The target is a bacterial DNA binding HTH domain-containing protein.

Target sequence: MEDTRLSLREIASRAAAQAERDAIRLALHATRGNKSAAARLLSTDYKTLHLKVKQYGIPTGQFREY

Starting nanobody, numbered sequentially along the chain: QVQLVESGGGLVQAGGSLRLSCAASERILSGSILGWFRQAPGKEREFVAAILWSTGATDYADSVKGRFTISRDNNKNTISLQMNSLKPEDTAVYYCAAFTLIVTPGTRRITEHWGQGTQVTVSS

The two are predicted to dock like this:
């Protein structure tokens, strides 16, 4: 079952990553790019959020107020 | 399109309390973040408090921590801001805002919706 091109495990992993990216983008948008505030809203720590922002390539400049 | 309507503003003496409410015209999606912002005359709009709709997790500006409490009521589709120990510096127009992810084929876009604001005036 593991090698059927796209396993159930891989399907679930991809869906979880997309949901995580979306949640991080939304929290950063609501907090105007403040990672510490976004981490609190997402019930995680700053270091974890910072690394995921880098991992996902999420640009933080687009969340600032004009 | 969602509409947000604030209520509960008014005039209060320093040390007093007010409770603001914000009602949404449509059901709030579970992944949304709602919050309160304020703008004093001649100043930029500033963050006050936010709540993640799905979990109830909150964040507050340092200037209001311990004095203000944001809450949600899923059944009434509202958020509230309990403001205690009010100071003249809290005088502002208070805005409710909702940040929502819209997912359609080919797009994952964040939308912002803002209420019209409610005036809070704290006299010394």
């Amino acid at each position: 079952m593991e090698d059927t091109r796209l396993s159930l495990r891989e399907i679930a992993s991809r869906a979880a990553a997309q949901a995580e990216r979306d949640a991080i983008r939304l929290a950063l948008h609501a907090t105007r790019g403040n990672k510490s505030a976004a981490a609190r809203l997402l019930s995680t720590d700053y270091k974890t959020l910072h690394l995921k922002v880098k991992q996902y390539g999420i640009p933080t400049g687009q969340f600032r107020e004009y | 399109q969602v509409q947000l309507v604030e209520s509960g503003g008014g005039l209060v003496q320093a040390g007093g309390s007010l409770r603001l409410s914000c009602a949404a015209s449509e059901r709030i999606l579970s992944g949304s973040i709602l919050g309160w912002f304020r703008q004093a005359p001649g100043k930029e709009r500033e963050f006050v408090a936010a709540i993640l709709w799905s979990t109830g997790a909150t964040d507050y500006a340092d200037s209001v921590k311990g004095r203000f409490t944001i809450s949600r009521d899923n059944n009434k589709n509202t958020i509230s801001l309990q403001m205690n120990s009010l100071k003249p510096e809290d005088t502002a127009v208070y805005y409710c805002a909702a940040f929502t992810l819209i997912v359609t084929p080919g797009t994952r876009r964040i939308t912002e919706h803002w209420g019209q604001g409610t005036q809070v005036t704290v006299s010394s």

All structures and binding effects here were computed rather than measured.

## Variant 1: I33→Y and A57→S

Owing to I33→Y in CDR1 and A57→S in CDR2, the predicted complex weakened sharply. In the starting nanobody, I33 nestled among target L26, A27, A30 and L41, a nonpolar helical surface, while A57 rested against L41. The variant had no reliable pose. Tyrosine may have been too large for that spot, though the two substitutions cannot be separated. The starting sequence remained the working design.

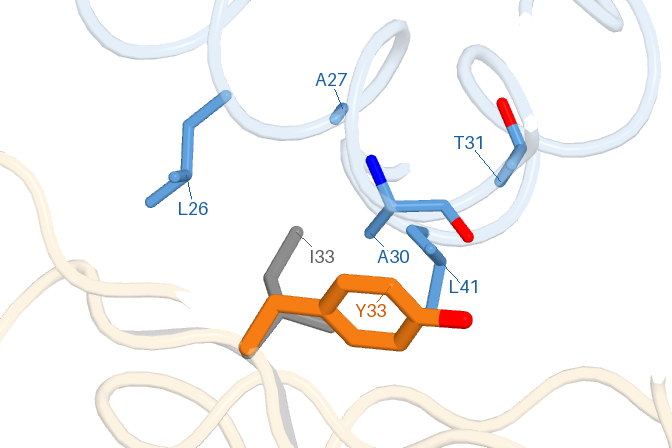
I33→Y near target L26, A27, A30 and L41, overlaid on the earlier pose, with the old side chain gray, the new one orange and target residues blue. Throughout, dashed lines are the polar contacts of just the one model drawn; the text counts only contacts that most of the models share.

## Variant 2: I51→V, L52→D, L101→F and I110→R

This variant combined I51→V and L52→D in CDR2 with L101→F and I110→R in CDR3, and the result was a large loss in predicted binding. Binder I51 and L52 had only grazed target L41, but L101 lay against D22, and I110 against R25, L26 and H29. No dependable pose emerged. An arginine beside target R25 could bring repulsion, one of several possible causes.

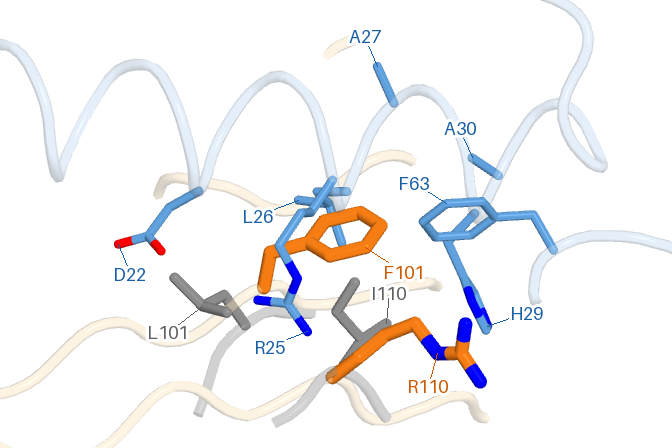
L101→F and I110→R, overlaid on the earlier pose near target D22, R25, L26 and H29.

## Variant 3: A57→R

With A57→R alone, predicted affinity worsened greatly. The small alanine had sat against target L41, and the arginine variant could not be placed with confidence. A long, positive side chain probably fits poorly here, with the target's own R40 close by.

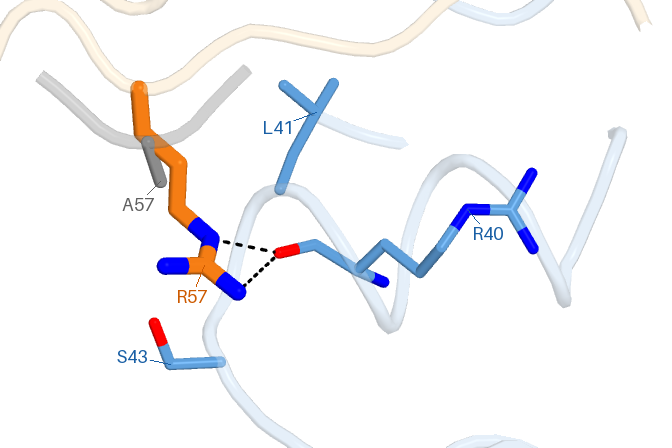
A57→R beside target R40, L41 and S43.

## Variant 4: A57→V and R108→S

As a result of A57→V and R108→S, expected affinity fell steeply, and the pose became uncertain. In CDR3, R108 had lain along target Q18 and D22, forming a salt bridge with D22 and a backbone hydrogen bond to R25. Serine has neither the charge nor the reach of arginine, although the branched valine next to target L41 may also have contributed.

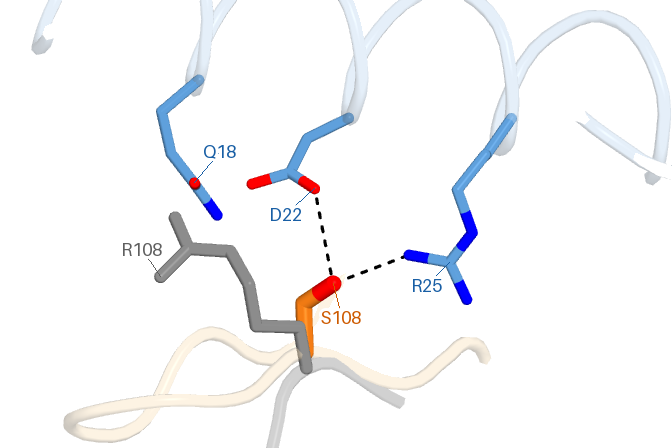
R108→S near target Q18, D22 and R25.

## Variant 5: S32→G, I51→K, T58→V and I110→V

Owing to S32→G in CDR1, I51→K and T58→V in CDR2, and I110→V in CDR3, the modelled complex weakened. The first three positions had been marginal, with S32 brushing target L26, and I51 and T58 brushing L41. Shortening I110 may have loosened its fit against target R25, L26 and H29, but without a trustworthy pose the cause stayed open.

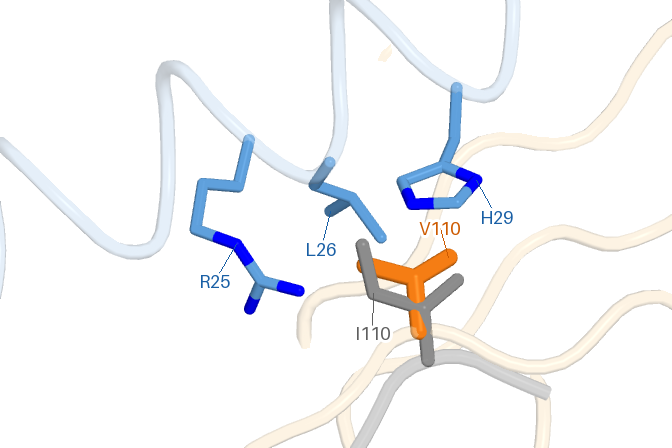
I110→V beside target R25, L26 and H29.

## Variant 6: S32→R and L101→F

Binding was next modelled for S32→R with L101→F, and it fell far below that of the working design. Both substitutions added bulk, one where serine had skimmed target L26 and the other where leucine had met D22. No convincing pose was found. L101→F had now appeared in two heavy losses, though never by itself.

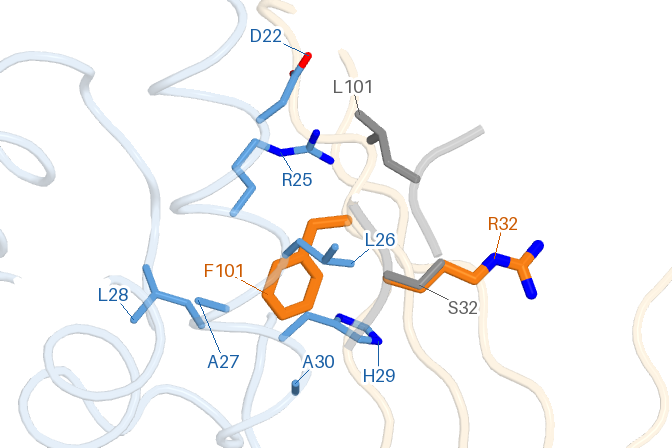
L101→F and S32→R, overlaid on the earlier pose near target D22, R25, L26 and H29.

## Variant 7: I28→L, A57→N, T58→I and G106→P

With I28→L in CDR1, A57→N and T58→I in CDR2, and G106→P in CDR3, predicted affinity improved. N57 kept alanine's contact with target L41, and its amide added hydrogen bonds to the L41 backbone and to S43, where the helix gives way to a loop. Binder position 58 still only grazed L41, and positions 28 and 106 had no lasting target contact before or after.

Elsewhere, binder I33 lost touch with L41, and binder E112 gave up a hydrogen bond to target H29 while gaining contact with Y66. The new bonds from N57 are a plausible source of the gain, but it was not tested alone. All four substitutions entered the working design.

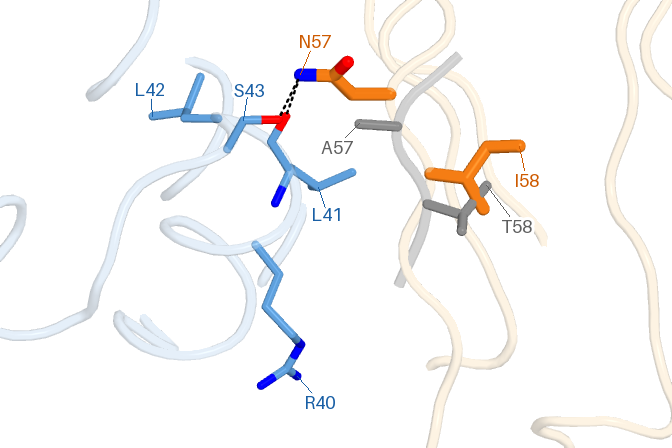
A57→N and T58→I beside target R40, L41, L42 and S43.

## Variant 8: I33→L

As a result of I33→L, computed affinity dropped sharply. Isoleucine had fitted against target L26, A27 and A30, whereas leucine gave no reliable pose. The two side chains are equally large and similarly nonpolar, but branch at different carbons. Together with the earlier tyrosine variant, this suggests a site that is particular about shape.

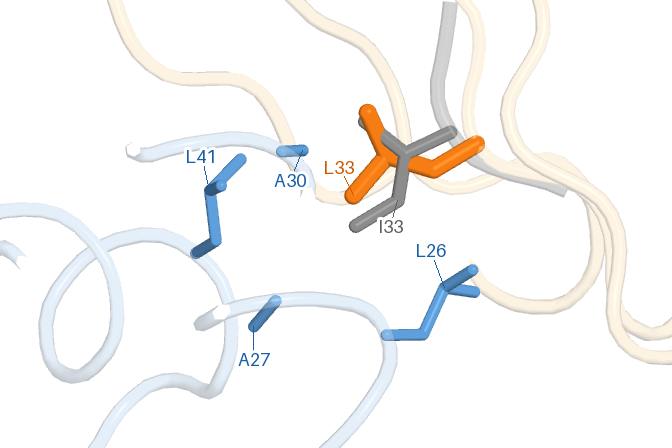
I33→L among target L26, A27, A30 and L41.

## Variant 9: D59→N

Owing to D59→N in CDR2, the predicted complex weakened. Aspartate had touched target R40 and L41 and formed a salt bridge with R40. Asparagine stayed against both and also reached A37, but being neutral it could not keep the bridge. Binder E112 meanwhile traded target Y66 for a hydrogen bond to H29. Since the two side chains have nearly the same shape, the missing charge is the likeliest explanation.

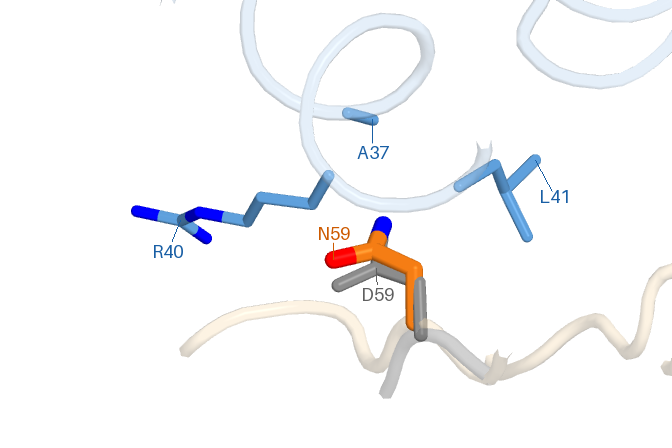
D59→N beside target A37, R40 and L41.

## Variant 10: R108→W

For the R108→W variant, predicted binding showed a large loss against the working design. This time the arginine was replaced on its own, and the pose again became uncertain. Tryptophan offers plenty of surface for lying along target Q18, but no positive charge to pair with D22, so size alone seems unable to stand in for arginine.

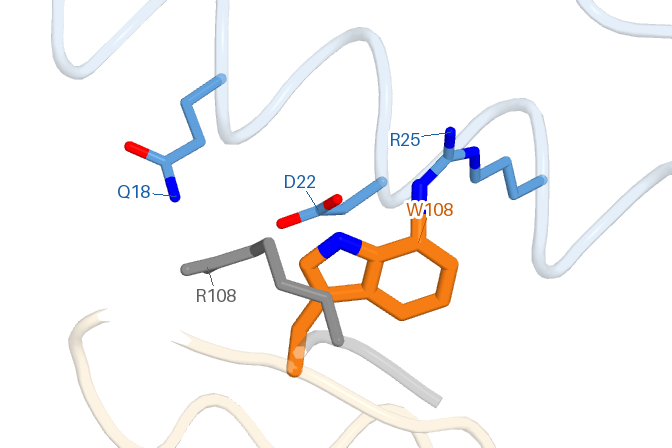
R108→W near target Q18, D22 and R25.

## Variant 11: S32→A

With S32→A, expected affinity stayed about the same. Alanine skimmed target L26 just as serine had, suggesting that the hydroxyl contributed little. The binder's framework residues F37 and W114 came into contact with target Y66, to no clear benefit. The working design kept its serine.

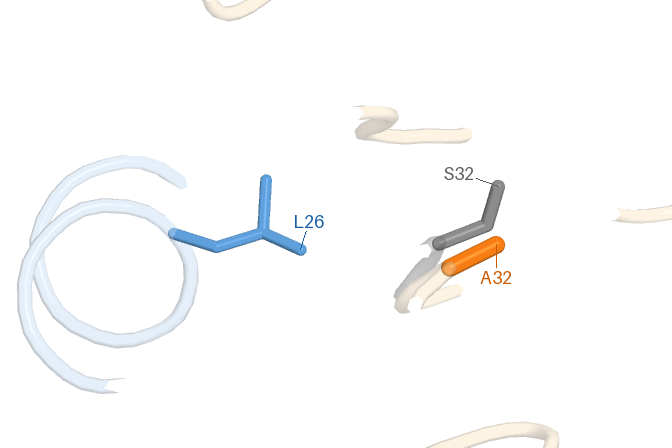
S32→A beside target L26.

## Variant 12: N57→A and I58→T

As a result of N57→A and I58→T, which restored the starting CDR2, predicted affinity decreased. Alanine still met target L41, but the hydrogen bonds to the L41 backbone and S43 disappeared. T58 only brushed R40 and L41, and binder E112 lost target Y66. Because binder L28 and P106 were still present, the comparison supports the value of N57 and I58 as a pair, with the contacts pointing toward the asparagine.

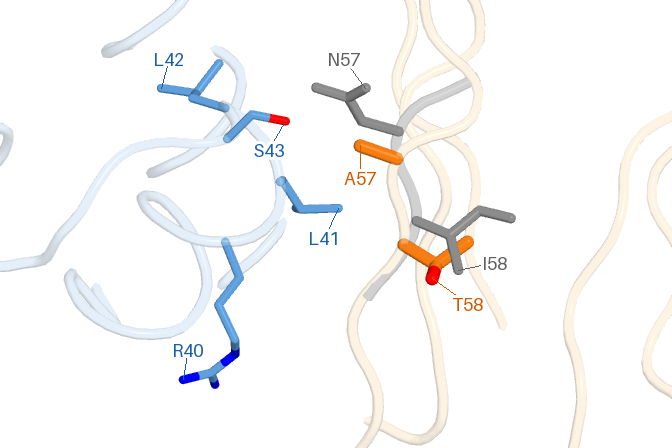
N57→A and I58→T beside target R40, L41, L42 and S43.

## Variant 13: R108→Q and I110→Y

Owing to R108→Q and I110→Y, the modelled complex weakened severely and had no dependable pose. Glutamine can form hydrogen bonds but cannot replace the salt bridge to target D22. Tyrosine put a large ring where isoleucine had fitted against target R25, L26 and H29. Either change could account for the loss.

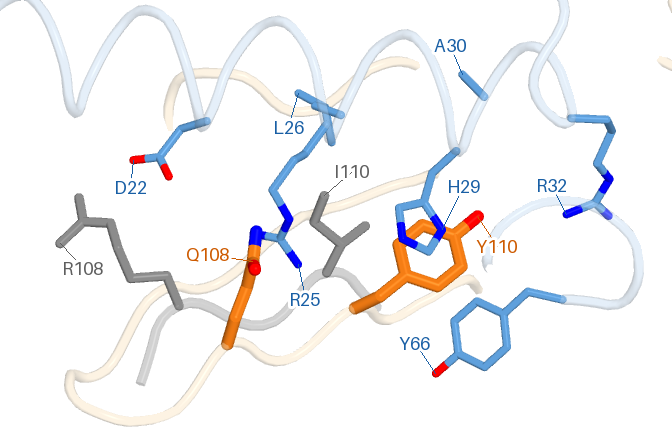
I110→Y and R108→Q, overlaid on the earlier pose near target D22, R25, L26 and H29.

## Variant 14: P105→D and E112→D

Binding was modelled for P105→D with E112→D, both in CDR3, and the result was a gain over the working design. Position 105 made no steady target contact in either form. E112 had formed a salt bridge with target R32 and touched Y66, while the shorter D112 instead settled against H29 and hydrogen bonded to it. Binder F37 and W114 now met Y66.

Those framework contacts had also appeared with S32→A without a gain, so they may not explain this one. A better fit at H29 is possible, as is an effect of D105 on the loop. Both substitutions were carried forward.

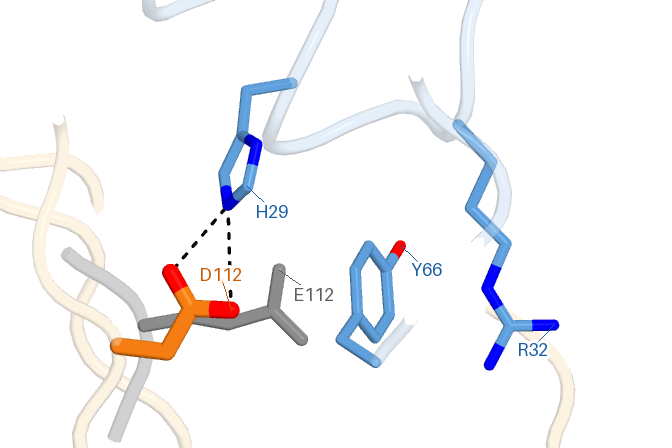
E112→D near target H29, R32 and Y66.

## Variant 15: L101→A and R108→T

With L101→A and R108→T, predicted affinity worsened greatly. Here the new contacts could be read. T108 kept the backbone hydrogen bond to target R25 and formed a hydrogen bond with D22, but the salt bridge and the contact with Q18 were gone. A101 no longer reached D22 and only grazed L26. A neutral hydrogen bond apparently could not make up for the combined loss of charge and side-chain surface.

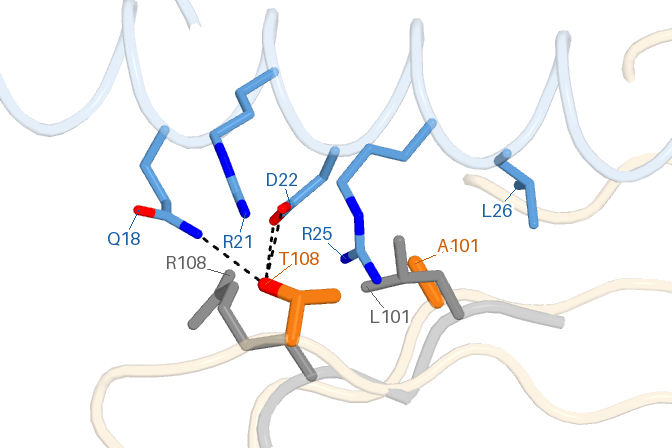
R108→T and L101→A near target Q18, D22, R25 and L26.

## Variant 16: L52→Y

As a result of L52→Y in CDR2, predicted affinity increased. Leucine had made only glancing contact with target L41 and L42. Tyrosine lay firmly against L26 and L42, spanning leucines from two stretches of helix. Its ring probably covered nonpolar surface that the smaller side chain had left underused. Y52 joined the working design.

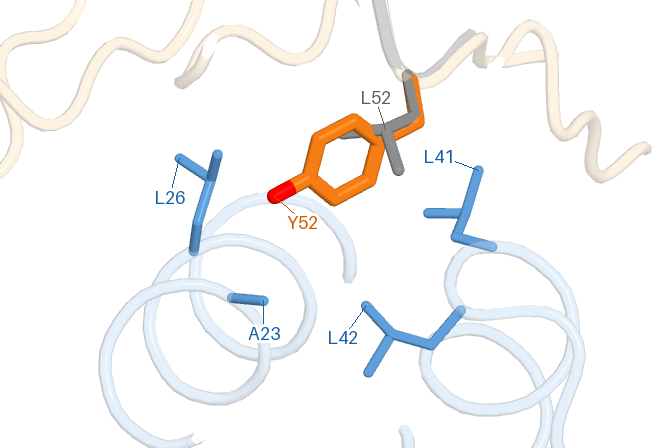
L52→Y among target A23, L26, L41 and L42.

## Variant 17: F99→T

Owing to F99→T in CDR3, the predicted complex weakened. Phenylalanine had rested against target H29, A30 and Y66. Threonine kept H29 and A30 and picked up L26, but lost Y66, and binder D112 no longer lay snugly against H29. The broad aromatic ring seems to have filled this area better, so F99 stayed.

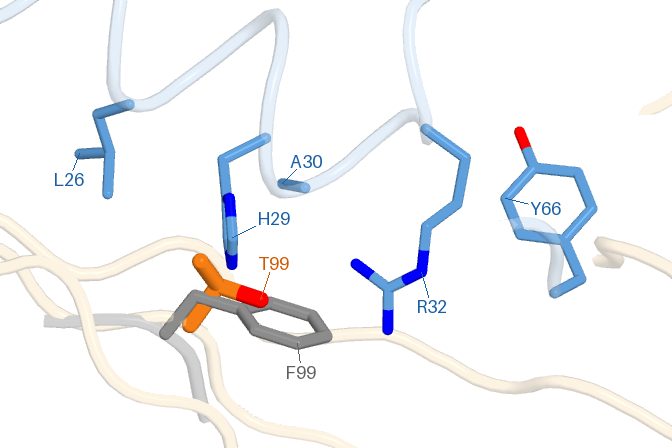
F99→T near target L26, H29, A30 and Y66.

## What the predictions favor

The best design was variant 16, carrying I28→L, L52→Y, A57→N, T58→I, P105→D, G106→P and E112→D. Its predicted binding was far better than that of the starting nanobody, with a confidently modelled interface.

Final sequence: QVQLVESGGGLVQAGGSLRLSCAASERLLSGSILGWFRQAPGKEREFVAAIYWSTGNIDYADSVKGRFTISRDNNKNTISLQMNSLKPEDTAVYYCAAFTLIVTDPTRRITDHWGQGTQVTVSS

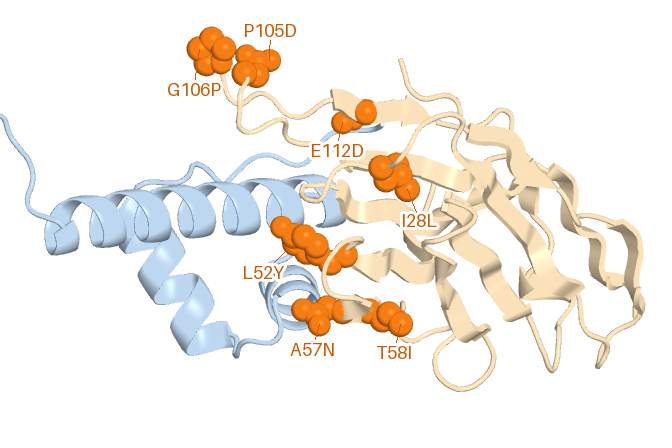
The final complex, with the target pale blue, the binder pale orange and side chains that differ from the start as orange spheres.

The predictions favor closely fitted nonpolar side chains over the target's helices. Binder position 33 preferred isoleucine against L26, A27 and A30, position 52 gained from tyrosine against L26 and L42, and position 99 preferred phenylalanine against H29, A30 and Y66. Binder L101 and I110 also look worth keeping, although neither was changed alone.

Around that surface, the models favor complementary charges: binder R108 for target D22, and binder D59 for target R40. Compact polar residues completed the interface, with binder N57 hydrogen bonding to the target's L41 backbone and binder D112 to H29, though each arrived with other substitutions.

The changes to avoid, by these predictions, are removing either of those complementary charges, reshaping I33 even conservatively, replacing the F99 ring with a small side chain, and placing arginine at binder position 57, near the target's own R40.